User: How does an antibody grip a surface where arginine and lysine are interspersed with acidic groups and tryptophans? It has to pair charges and cover nonpolar patches without burying a polar group unpartnered. The target is RNA 3'-terminal phosphate cyclase from Actinomycetes.

Target sequence: MRTMEDRPRLGYAPVADDRADPGEVVWAWVPYEEDASRGKDRPVLVIGREGPRLLALPLTGQDHDRDAAQEAGAGRLWTDIGSGAWDERRRPSEARVNRLLRLDREAVRRTGAQLDEAVFERVVAEVRGHYPEL

Starting antibody Fv: VH: EVQLVQSGAEVKKPGASVKVSCKASGYTLTDYNMHWVRQAPGQGLEWIGGINFLAGFTVYRRKFQGRVTMTADTSTSTVYMELSSLRSEDTAVYYCARDGDSGTIAVWGQGTLVTVSS VL: DVQVTQSPSSLSASVGDRVTITCRSSQSLYDDFFGDDLSWYLHKPGKAPQLLIYEASYRASGVPDRFSGSGSGTDFTLTISSLQPEDFATYYCMQDRDPPYTFGQGTKVEIK

This is the structural model for those sequences.
């Protein structure tokens, strides 16, 4: 049994400190799903903590609203998160709600961009549907 | 202003090593990945490798593996590329280059001519 | 390794001409966040390369709107709608989807 401090904790918690907090979008190294030996730095949404690590979701700037059924058939579930300062082009972005990342909190680059609390809470509700242990 | 300022031109003999420096200013060195790219006379641009500071690894193009080492000194905001066992084919202008905010190489040093001749 | 191939290798053009350069990749450059991981650079002798286009179609800051990029997947195009005197240079495409990152062989645009 984990202690309360080691359990995964999701929740909106943007605080003024020197580390990334839930609700922020940060850059992190994300392995390619098709080949984890390769990857690329990309924006991710921090949604919580698990002990010393961050819980995060990868983002896309590609619009999957029109191909959502095709994406779901491939096992990829996206939800809209709007636009923000995490992307120089301010593309309408989506979060991958069924791909939970566990990141070292020192291995991220903060952008200063964050989601609105209402959008964040909707995203977390969708994530809990795929990860009942959260 | 973000700047990358490289060390001066070098003349080397075959079999020697060269170490080119790239001093960064106007930003925190480890916030963006750094790459090295070269251009031999009459040839195109060739990516050599880079340092991914975020993930803490270095990657090299296979043909340079074993001959190249890329390092950083955060206290001086300087990256280095050392190329050993030099050959005449290594004569080139060597550039350091940093990622931009969108993750594509966007900021370049002025270049360092390395000439390898007997 | 991903190969990218440019066409043509060189061309001659006059000020005011429309110039088109193509880049073809041996593999799809699609990336879920960025779209297509294909960029275009301008390079003049004695100068550092300059980023023109990133993510296939997005102009870098300060790049004139006569430069445009298009294409997706494996086929990409750089267009200069009205060539200016400062545009005579060598142009390179580059993929940064998968290391090793690779440049095209270059297209030299010369004054006619």
């Amino acid at each position: 049994m984990r202690t309360m401090e080691d359990r995964p904790r999701l929740g909106y918690a943007p605080v003024a400190d020197d580390r990334a907090d839930p609700g922020e979008v940060v850059w992190a190294w994300v392995p390619y799903e098709e080949d984890a030996s390769r990857g690329k730095d990309r924006p991710v949404l921090v949604i919580g903590r698990e002990g010393p690590r961050l819980l995060a979701l990868p983002l896309t700037g590609q619009d999957h609203d029109r191909d959502a059924a095709q994406e779901a058939g491939a096992g990829r579930l996206w939800t809209d998160i709007g636009s923000g300062a995490w992307d120089e082009r301010r593309r309408p972005s989506e979060a991958r709600v069924n791909r939970l990342l566990r990141l070292d909190r020192e291995a991220v680059r903060r952008t200063g961009a964050q989601l609105d609390e209402a959008v964040f809470e909707r995203v977390v509700a969708e994530v809990r549907g795929h990860y009942p242990e959260l | 202003e973000v700047q990358l300022v490289q060390s001066g031109a070098e003349v080397k003999k075959p079999g020697a090593s060269v170490k080119v420096s790239c001093k960064a200013s106007g930003y925190t060195l480890t916030d963006y990945n750094m790459h090295w790219v070269r251009q031999a006379p009459g040839q195109g641009l060739e990516w050599i490798g880079g340092i991914n500071f975020l993930a803490g690894f270095t990657v090299y193009r296979r043909k340079f593996q074993g001959r190249v080492t890329m390092t950083a000194d955060t206290s001086t905001s300087t990256v280095y590329m050392e190329l050993s066992s030099l050959r005449s084919e290594d004569t080139a202008v060597y550039y350091c280059a940093r990622d931009g905010d969108s993750g594509t190489i966007a900021v370049w040093g002025q270049g360092t001519l390395v000439t390898v001749s007997s | 390794d991903v190969q990218v191939t440019q066409s043509p290798s060189s061309l001659s053009a006059s000020v005011g001409d429309r110039v088109t350069i193509t880049c073809r990749s041996s593999q799809s450059l699609y990336d879920d966040f960025f779209g297509d991981d294909l960029s275009w650079y301008l390079h003049k002798p004695g100068k550092a390369p300059q980023l023109l286009i990133y993510e296939a179609s997005y102009r870098a800051s300060g790049v004139p709107d006569r430069f445009s990029g298009s294409g997706s997947g494996t086929d990409f195009t750089l267009t200069i709608s009205s060539l200016q005197p400062e545009d005579f240079a060598t142009y390179y495409c580059m993929q940064d989807r998968d290391p090793p990152y690779t440049f095209g062989q270059g297209t030299k645009v010369e004054i006619k």

Model: Comparing variants shows how those demands trade off. Every structure and outcome here is a model's prediction, not an experimental result. Each variant is compared with the template, the best design so far. Binder residues are marked HC or LC for heavy or light chain, numbered sequentially along each chain, and unmarked residues are the target's.

User: True or false: LC Y to R at position 30 with LC D to E at position 32 would favor binding.

Model: False; predicted binding is about the same, so the template stays. LC R30 loses the tyrosine's contact with Q62. LC E32 trades contacts with T60 and W78 for R76 and a salt bridge to R96, but lies near acidic E33 and E34. Gains and losses may cancel.

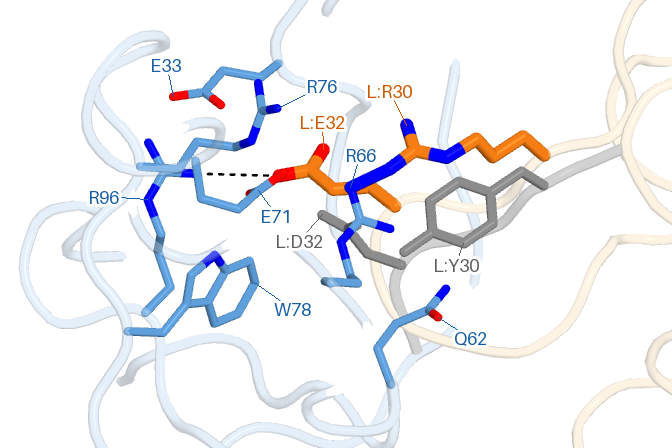
LC Y to R at position 30 and D to E at position 32 near Q62, R76 and R96, with old side chains gray, new ones orange and target residues blue. In every panel, a dashed line is a polar contact in that particular model; the text counts only contacts that most of the models share.

User: How does LC Y to F at both positions 30 and 54 alter the interaction?

Model: It leaves the modelled interaction essentially unaltered, and neither edit is kept. LC F30 still rests against Q62, while LC F54 only grazes R89, which the tyrosine leans on. Neither hydroxyl appears essential.

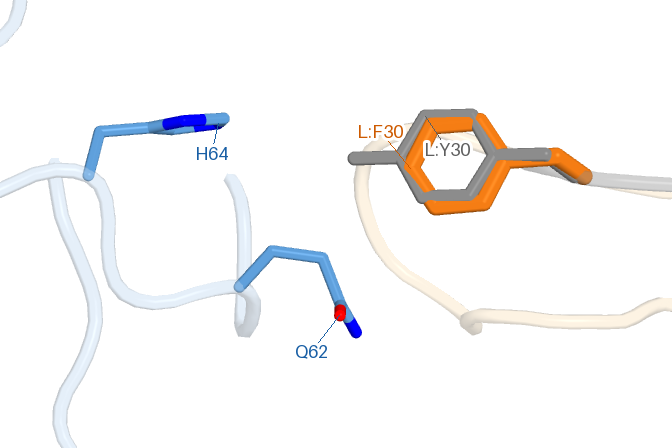
LC Y to F at position 30, beside Q62 and H64.

User: Would LC D to Y at position 31 with LC D to E at position 37 change binding?

Model: No, essentially no change is predicted, and the template stands. LC Y31 replaces a salt bridge to R42 with a hydrogen bond and lies against Y32, K40 and R42, while LC D32 picks up the bridge. LC E37 keeps its pairing with K40, though LC D96 loses its own. The charge pairs seem able to rearrange cheaply.

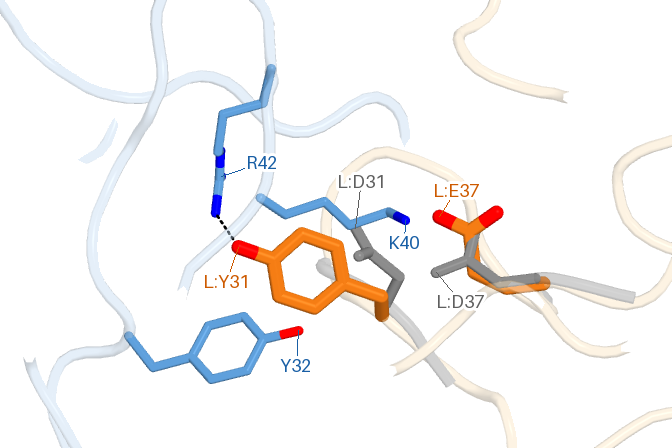
LC D to Y at position 31 and D to E at position 37, with Y32, K40 and R42.

User: What would you expect from HC L to V at position 54 with LC R to Y at position 97?

Model: Expect weaker binding, likely, so both are dropped. HC L54 nestles among W27, A28, D41 and A107 through R109, whereas the shorter valine reaches only A28. LC Y97 gives up arginine's hydrogen bonds to Y32 and salt bridge to E34. Either loss could be responsible.

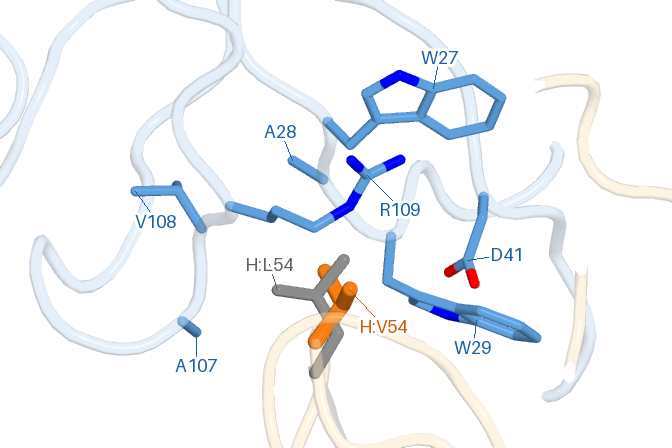
HC L to V at position 54, among W27, A28, D41 and V108.

User: True or false: HC G to D at position 103 with LC F to L at position 33 would favor binding.

Model: True, by prediction, and this variant becomes the template. Where glycine only brushes W27, HC D103 forms a salt bridge to K40 and a hydrogen bond to the D41 backbone, albeit near that residue's negative charge. LC L33 keeps phenylalanine's contacts with L59 and T60, exchanging the others for V30, R42, P58 and W78. Leucine may fit this largely nonpolar patch better, but the edits' effects are not separated.

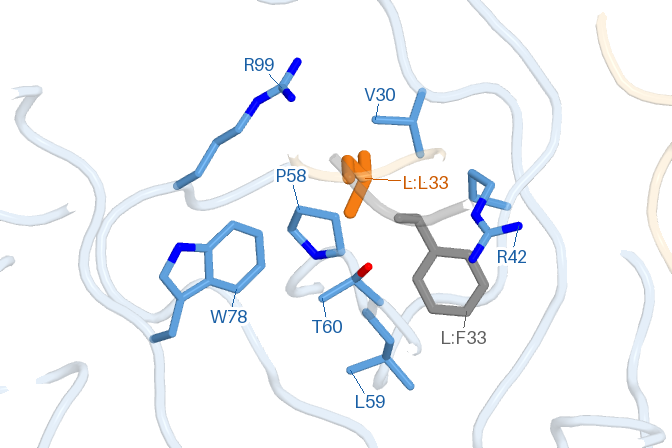
LC F to L at position 33 near P58, L59, T60 and W78, with the old binder overlaid on the new pose.

User: State how LC L to I at position 33 with LC R to V at position 97 alters the interaction.

Model: The predicted interaction is diminished, so the template stays. LC I33 branches closer to the backbone and loses V30, P58 and W78. LC V97 retains the backbone hydrogen bond to Y32, but neither the side-chain contact nor the E34 salt bridge. Both edits plausibly loosen the fit.

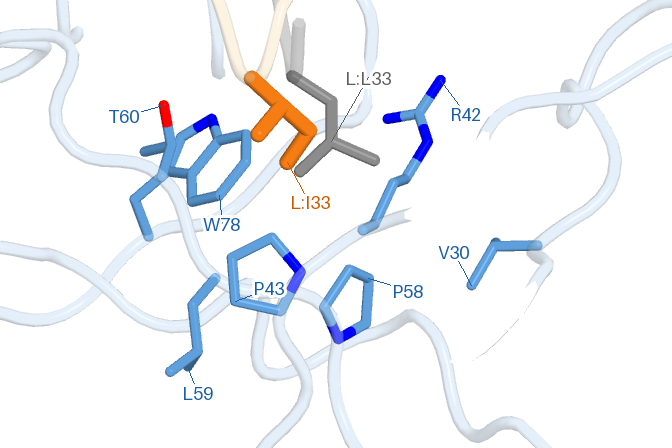
LC L to I at position 33, with V30, P58, T60 and W78.

User: Would HC N to R at position 33 with LC F to D at position 34 bind any differently?

Model: Yes, far more weakly in the prediction, and neither is kept. HC R33 abandons the hydrogen bond to D41 and pairs with E88. LC D34 forms salt bridges to K40 and R42, but the ring that covers them and Y32 is gone. The pose shifts, breaking hydrogen bonds from HC D31 to R109 and HC N52 to D41. New charge pairs apparently cannot repay that disruption.

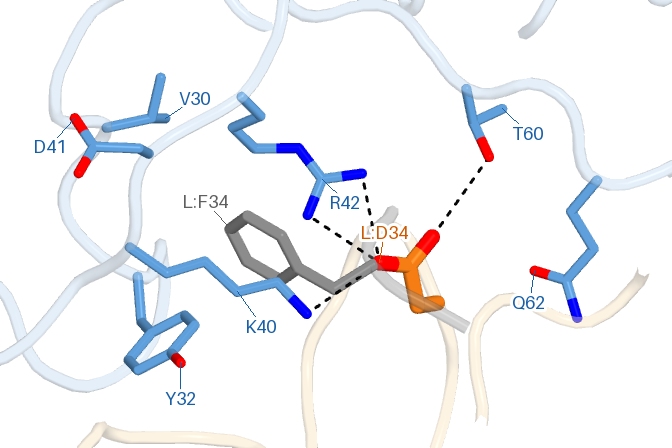
LC F to D at position 34, beside Y32, K40 and R42.

User: What should I expect from HC L to N at position 54 with HC D to N at position 103?

Model: Expect weaker binding, so the template holds. Of leucine's partners, HC N54 keeps only D41, now with a hydrogen bond. HC N103 still bonds to the D41 backbone but, being neutral, cannot form the K40 salt bridge. Lost nonpolar contact is a plausible cause, though the charge may matter too.

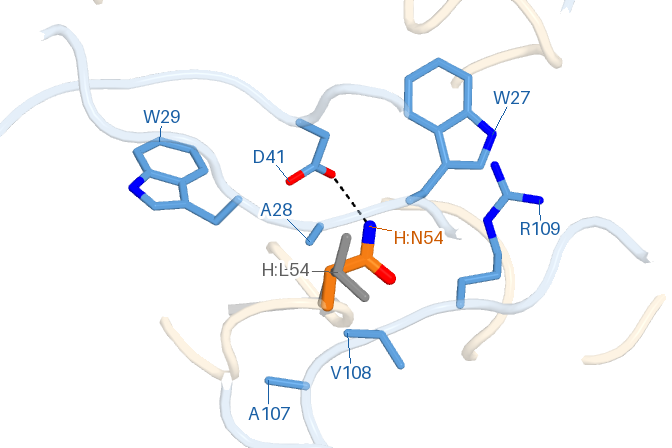
HC L to N at position 54, with W27, A28, D41 and V108.

User: True or false: HC F to K at position 57 with LC Y to H at position 58 would favor binding.

Model: False; computed binding is essentially unaffected, and the template is unchanged. HC K57 lies against W29 as phenylalanine does, presumably through its hydrocarbon stem. LC H58 loses R91 but stays against R89 and adds a hydrogen bond to it, perhaps an even trade.

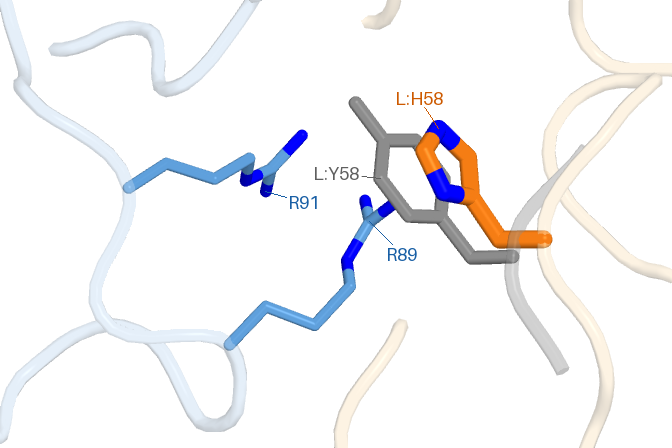
LC Y to H at position 58, beside R89 and R91.

User: How does HC L to E at position 54 with HC D to Q at position 101 alter the interaction?

Model: The modelled interaction is greatly diminished, and both are dropped. HC E54 loses A28, A107 and V108 and puts a negative charge beside D41. HC Q101 removes a like-charge approach to E88 and touches W27, which looks benign. Suspicion therefore falls on the glutamate, though it is not tested alone.

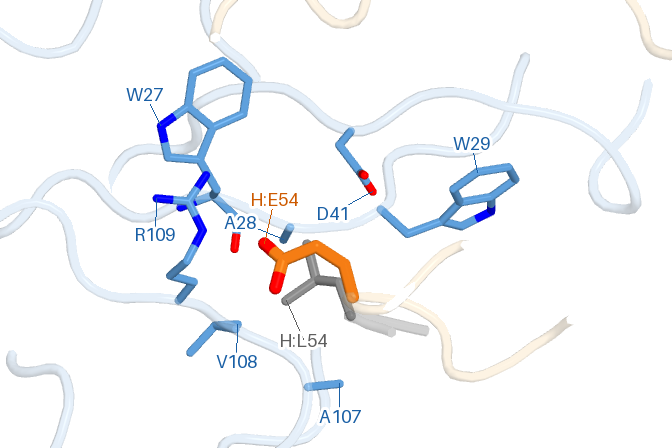
HC L to E at position 54, near W27, D41 and R109.

User: Would HC Y to W at position 32 with LC Y to E at position 58 make a difference?

Model: No, predicted binding hardly moves, so the template stays. HC W32 reaches R109, where the tyrosine has no lasting contact. LC E58 swaps ring contacts with R89 and R91 for a salt bridge to R89. Exposed salt bridges compete with water, which may limit the benefit.

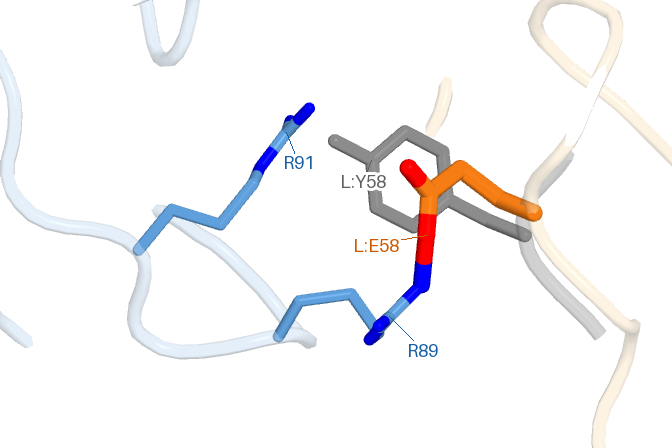
LC Y to E at position 58, with R89 and R91.

User: What would you expect from LC Y to Q at position 54 with LC R to M at position 97?

Model: Expect roughly unchanged binding; neither is carried forward. LC Q54, in the framework, loses contact with R89. LC M97 gives up the E34 salt bridge, but stays against Y32 and removes a positive charge near R38. A long side chain against Y32 may matter more than charge here.

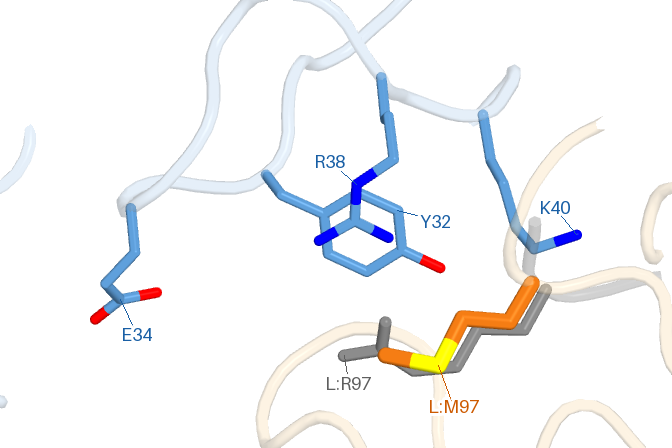
LC R to M at position 97, near Y32, E34 and R38.

User: True or false: HC F to K at position 57 with HC D to G at position 103 would favor binding.

Model: True in the prediction, making this the template. HC K57 leaves W29 to hydrogen-bond with the S37 backbone. Restoring HC G103 sacrifices the K40 salt bridge and the D41 backbone bond, but removes an acid from beside D41. That relief may help, as may the lysine, although its earlier pairing shows no gain. The result also hints that LC L33 explains the earlier improvement.

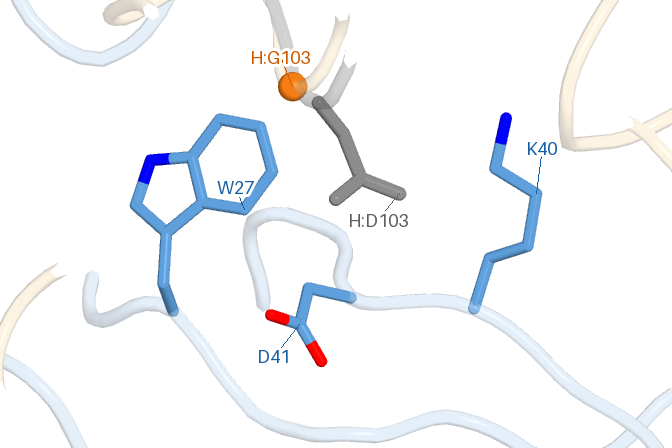
HC D to G at position 103, with W27, K40 and D41.

User: State how HC N to S at position 33 with HC A to G at position 106 alters the interaction.

Model: The predicted interaction is enhanced, and both join the template. HC S33 only skims D41, losing asparagine's hydrogen bond, and HC position 106 has no persistent target contact before or after. Elsewhere, HC K57 settles against W29 and HC L54 loses W27. These contacts do not explain the gain.

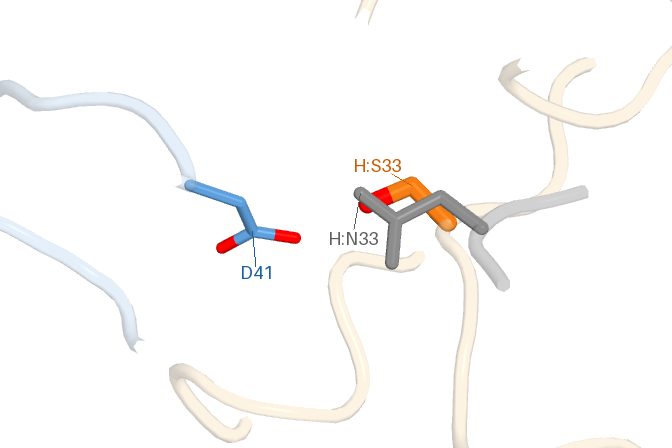
HC N to S at position 33, beside D41.

User: Would HC L to Y at position 54 with LC L to F at position 33 bind any differently?

Model: Yes, far more weakly as modelled, so both leucines stay. HC Y54 keeps leucine's partners and adds W27 and a hydrogen bond to R109. LC F33 trades close packing with L59 and T60 for R42 and R99. The contacts alone do not account for so large a drop; the rigid rings may fit less comfortably.

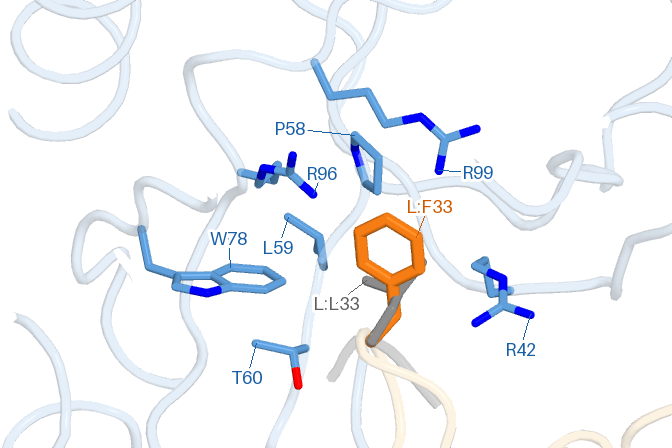
LC L to F at position 33, among R42, P58, W78 and R99.

User: What should I expect from LC D to Y at position 31 with LC Y to D at position 58?

Model: Expect weaker binding, likely; the template holds. LC Y31 removes a negative charge near E34 and meets Y32 and R42, while LC D58 replaces ring contacts with salt bridges to R89 and R91. However, LC F34 loses Y32, LC L33 loses packing with T60, and HC Y32 loses its hydrogen bond to R109. Those indirect losses may outweigh the local gains.

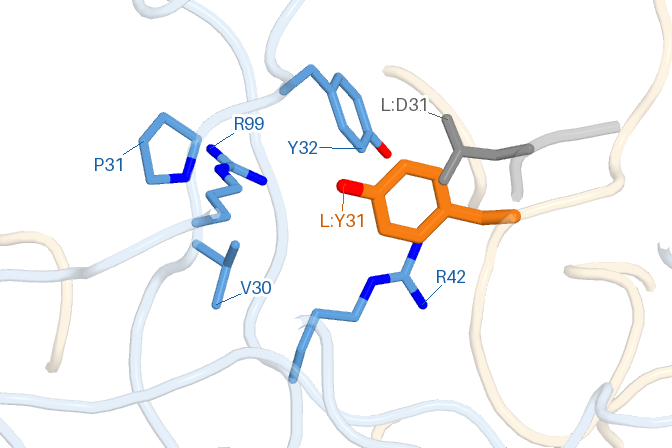
LC D to Y at position 31, near Y32 and R42.

User: True or false: HC D to L at position 31 with HC S to H at position 102 would favor binding.

Model: False; predicted binding is about the same, and neither is kept. HC L31 still touches R109 and hydrogen-bonds to it through the backbone, which needs no particular side chain. HC H102, like serine, only brushes W27 and E88.

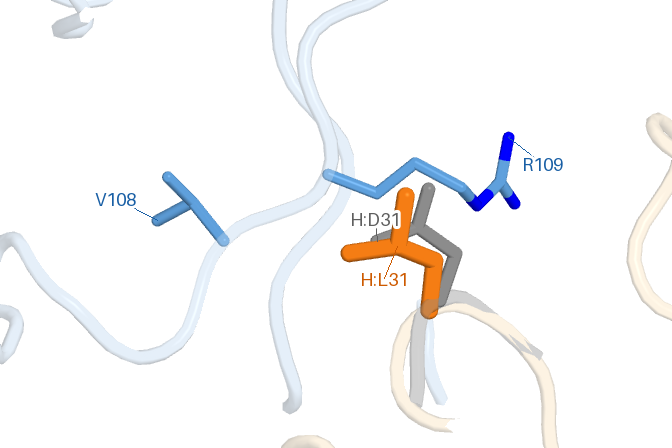
HC D to L at position 31, beside V108 and R109.

User: Which design comes out best overall?

Model: The best is the current template: VH: EVQLVQSGAEVKKPGASVKVSCKASGYTLTDYSMHWVRQAPGQGLEWIGGINFLAGKTVYRRKFQGRVTMTADTSTSTVYMELSSLRSEDTAVYYCARDGDSGTIGVWGQGTLVTVSS VL: DVQVTQSPSSLSASVGDRVTITCRSSQSLYDDLFGDDLSWYLHKPGKAPQLLIYEASYRASGVPDRFSGSGSGTDFTLTISSLQPEDFATYYCMQDRDPPYTFGQGTKVEIK

It carries HC N to S at position 33, HC F to K at position 57, HC A to G at position 106 and LC F to L at position 33. It is predicted to bind far better than the starting design, with a confidently modelled interface.

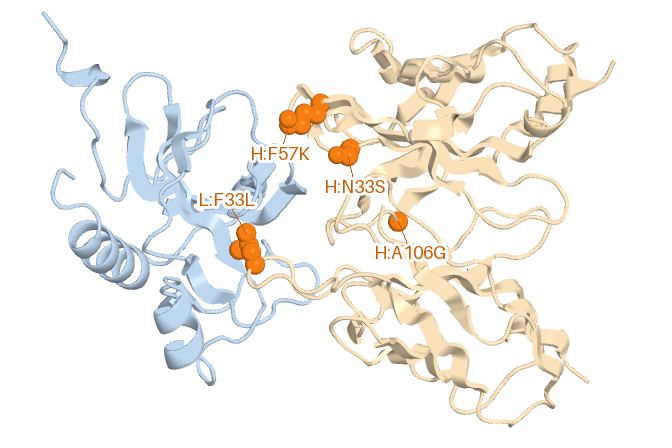
The final complex, with the target pale blue, the binder pale orange and side chains that differ from the start as orange spheres.

User: What does this target want from a binder?

Model: The predictions favor leucine at two nonpolar anchors: HC L54 against A28, D41 and V108, and LC L33 against P58, L59, T60 and W78. Every variant replacing either leucine fares worse, though always alongside another edit. They also favor the ring of LC F34 over Y32, K40 and R42, and a long side chain, arginine or methionine, at LC position 97 against Y32.

Around these, the best model pairs acids with the target's bases: LC D37 and LC D96 with K40, LC E55 with R42 and R91, and LC D98 with R38. It has small residues at HC positions 33, 103 and 106, and HC K57 against W29. LC positions 30 and 54 and HC position 31 appear tolerant.

The predictions argue against shorter, polar or aromatic replacements at HC position 54, isoleucine or phenylalanine at LC position 33, extra acids beside D41, and giving up a well-seated nonpolar group merely to gain a salt bridge.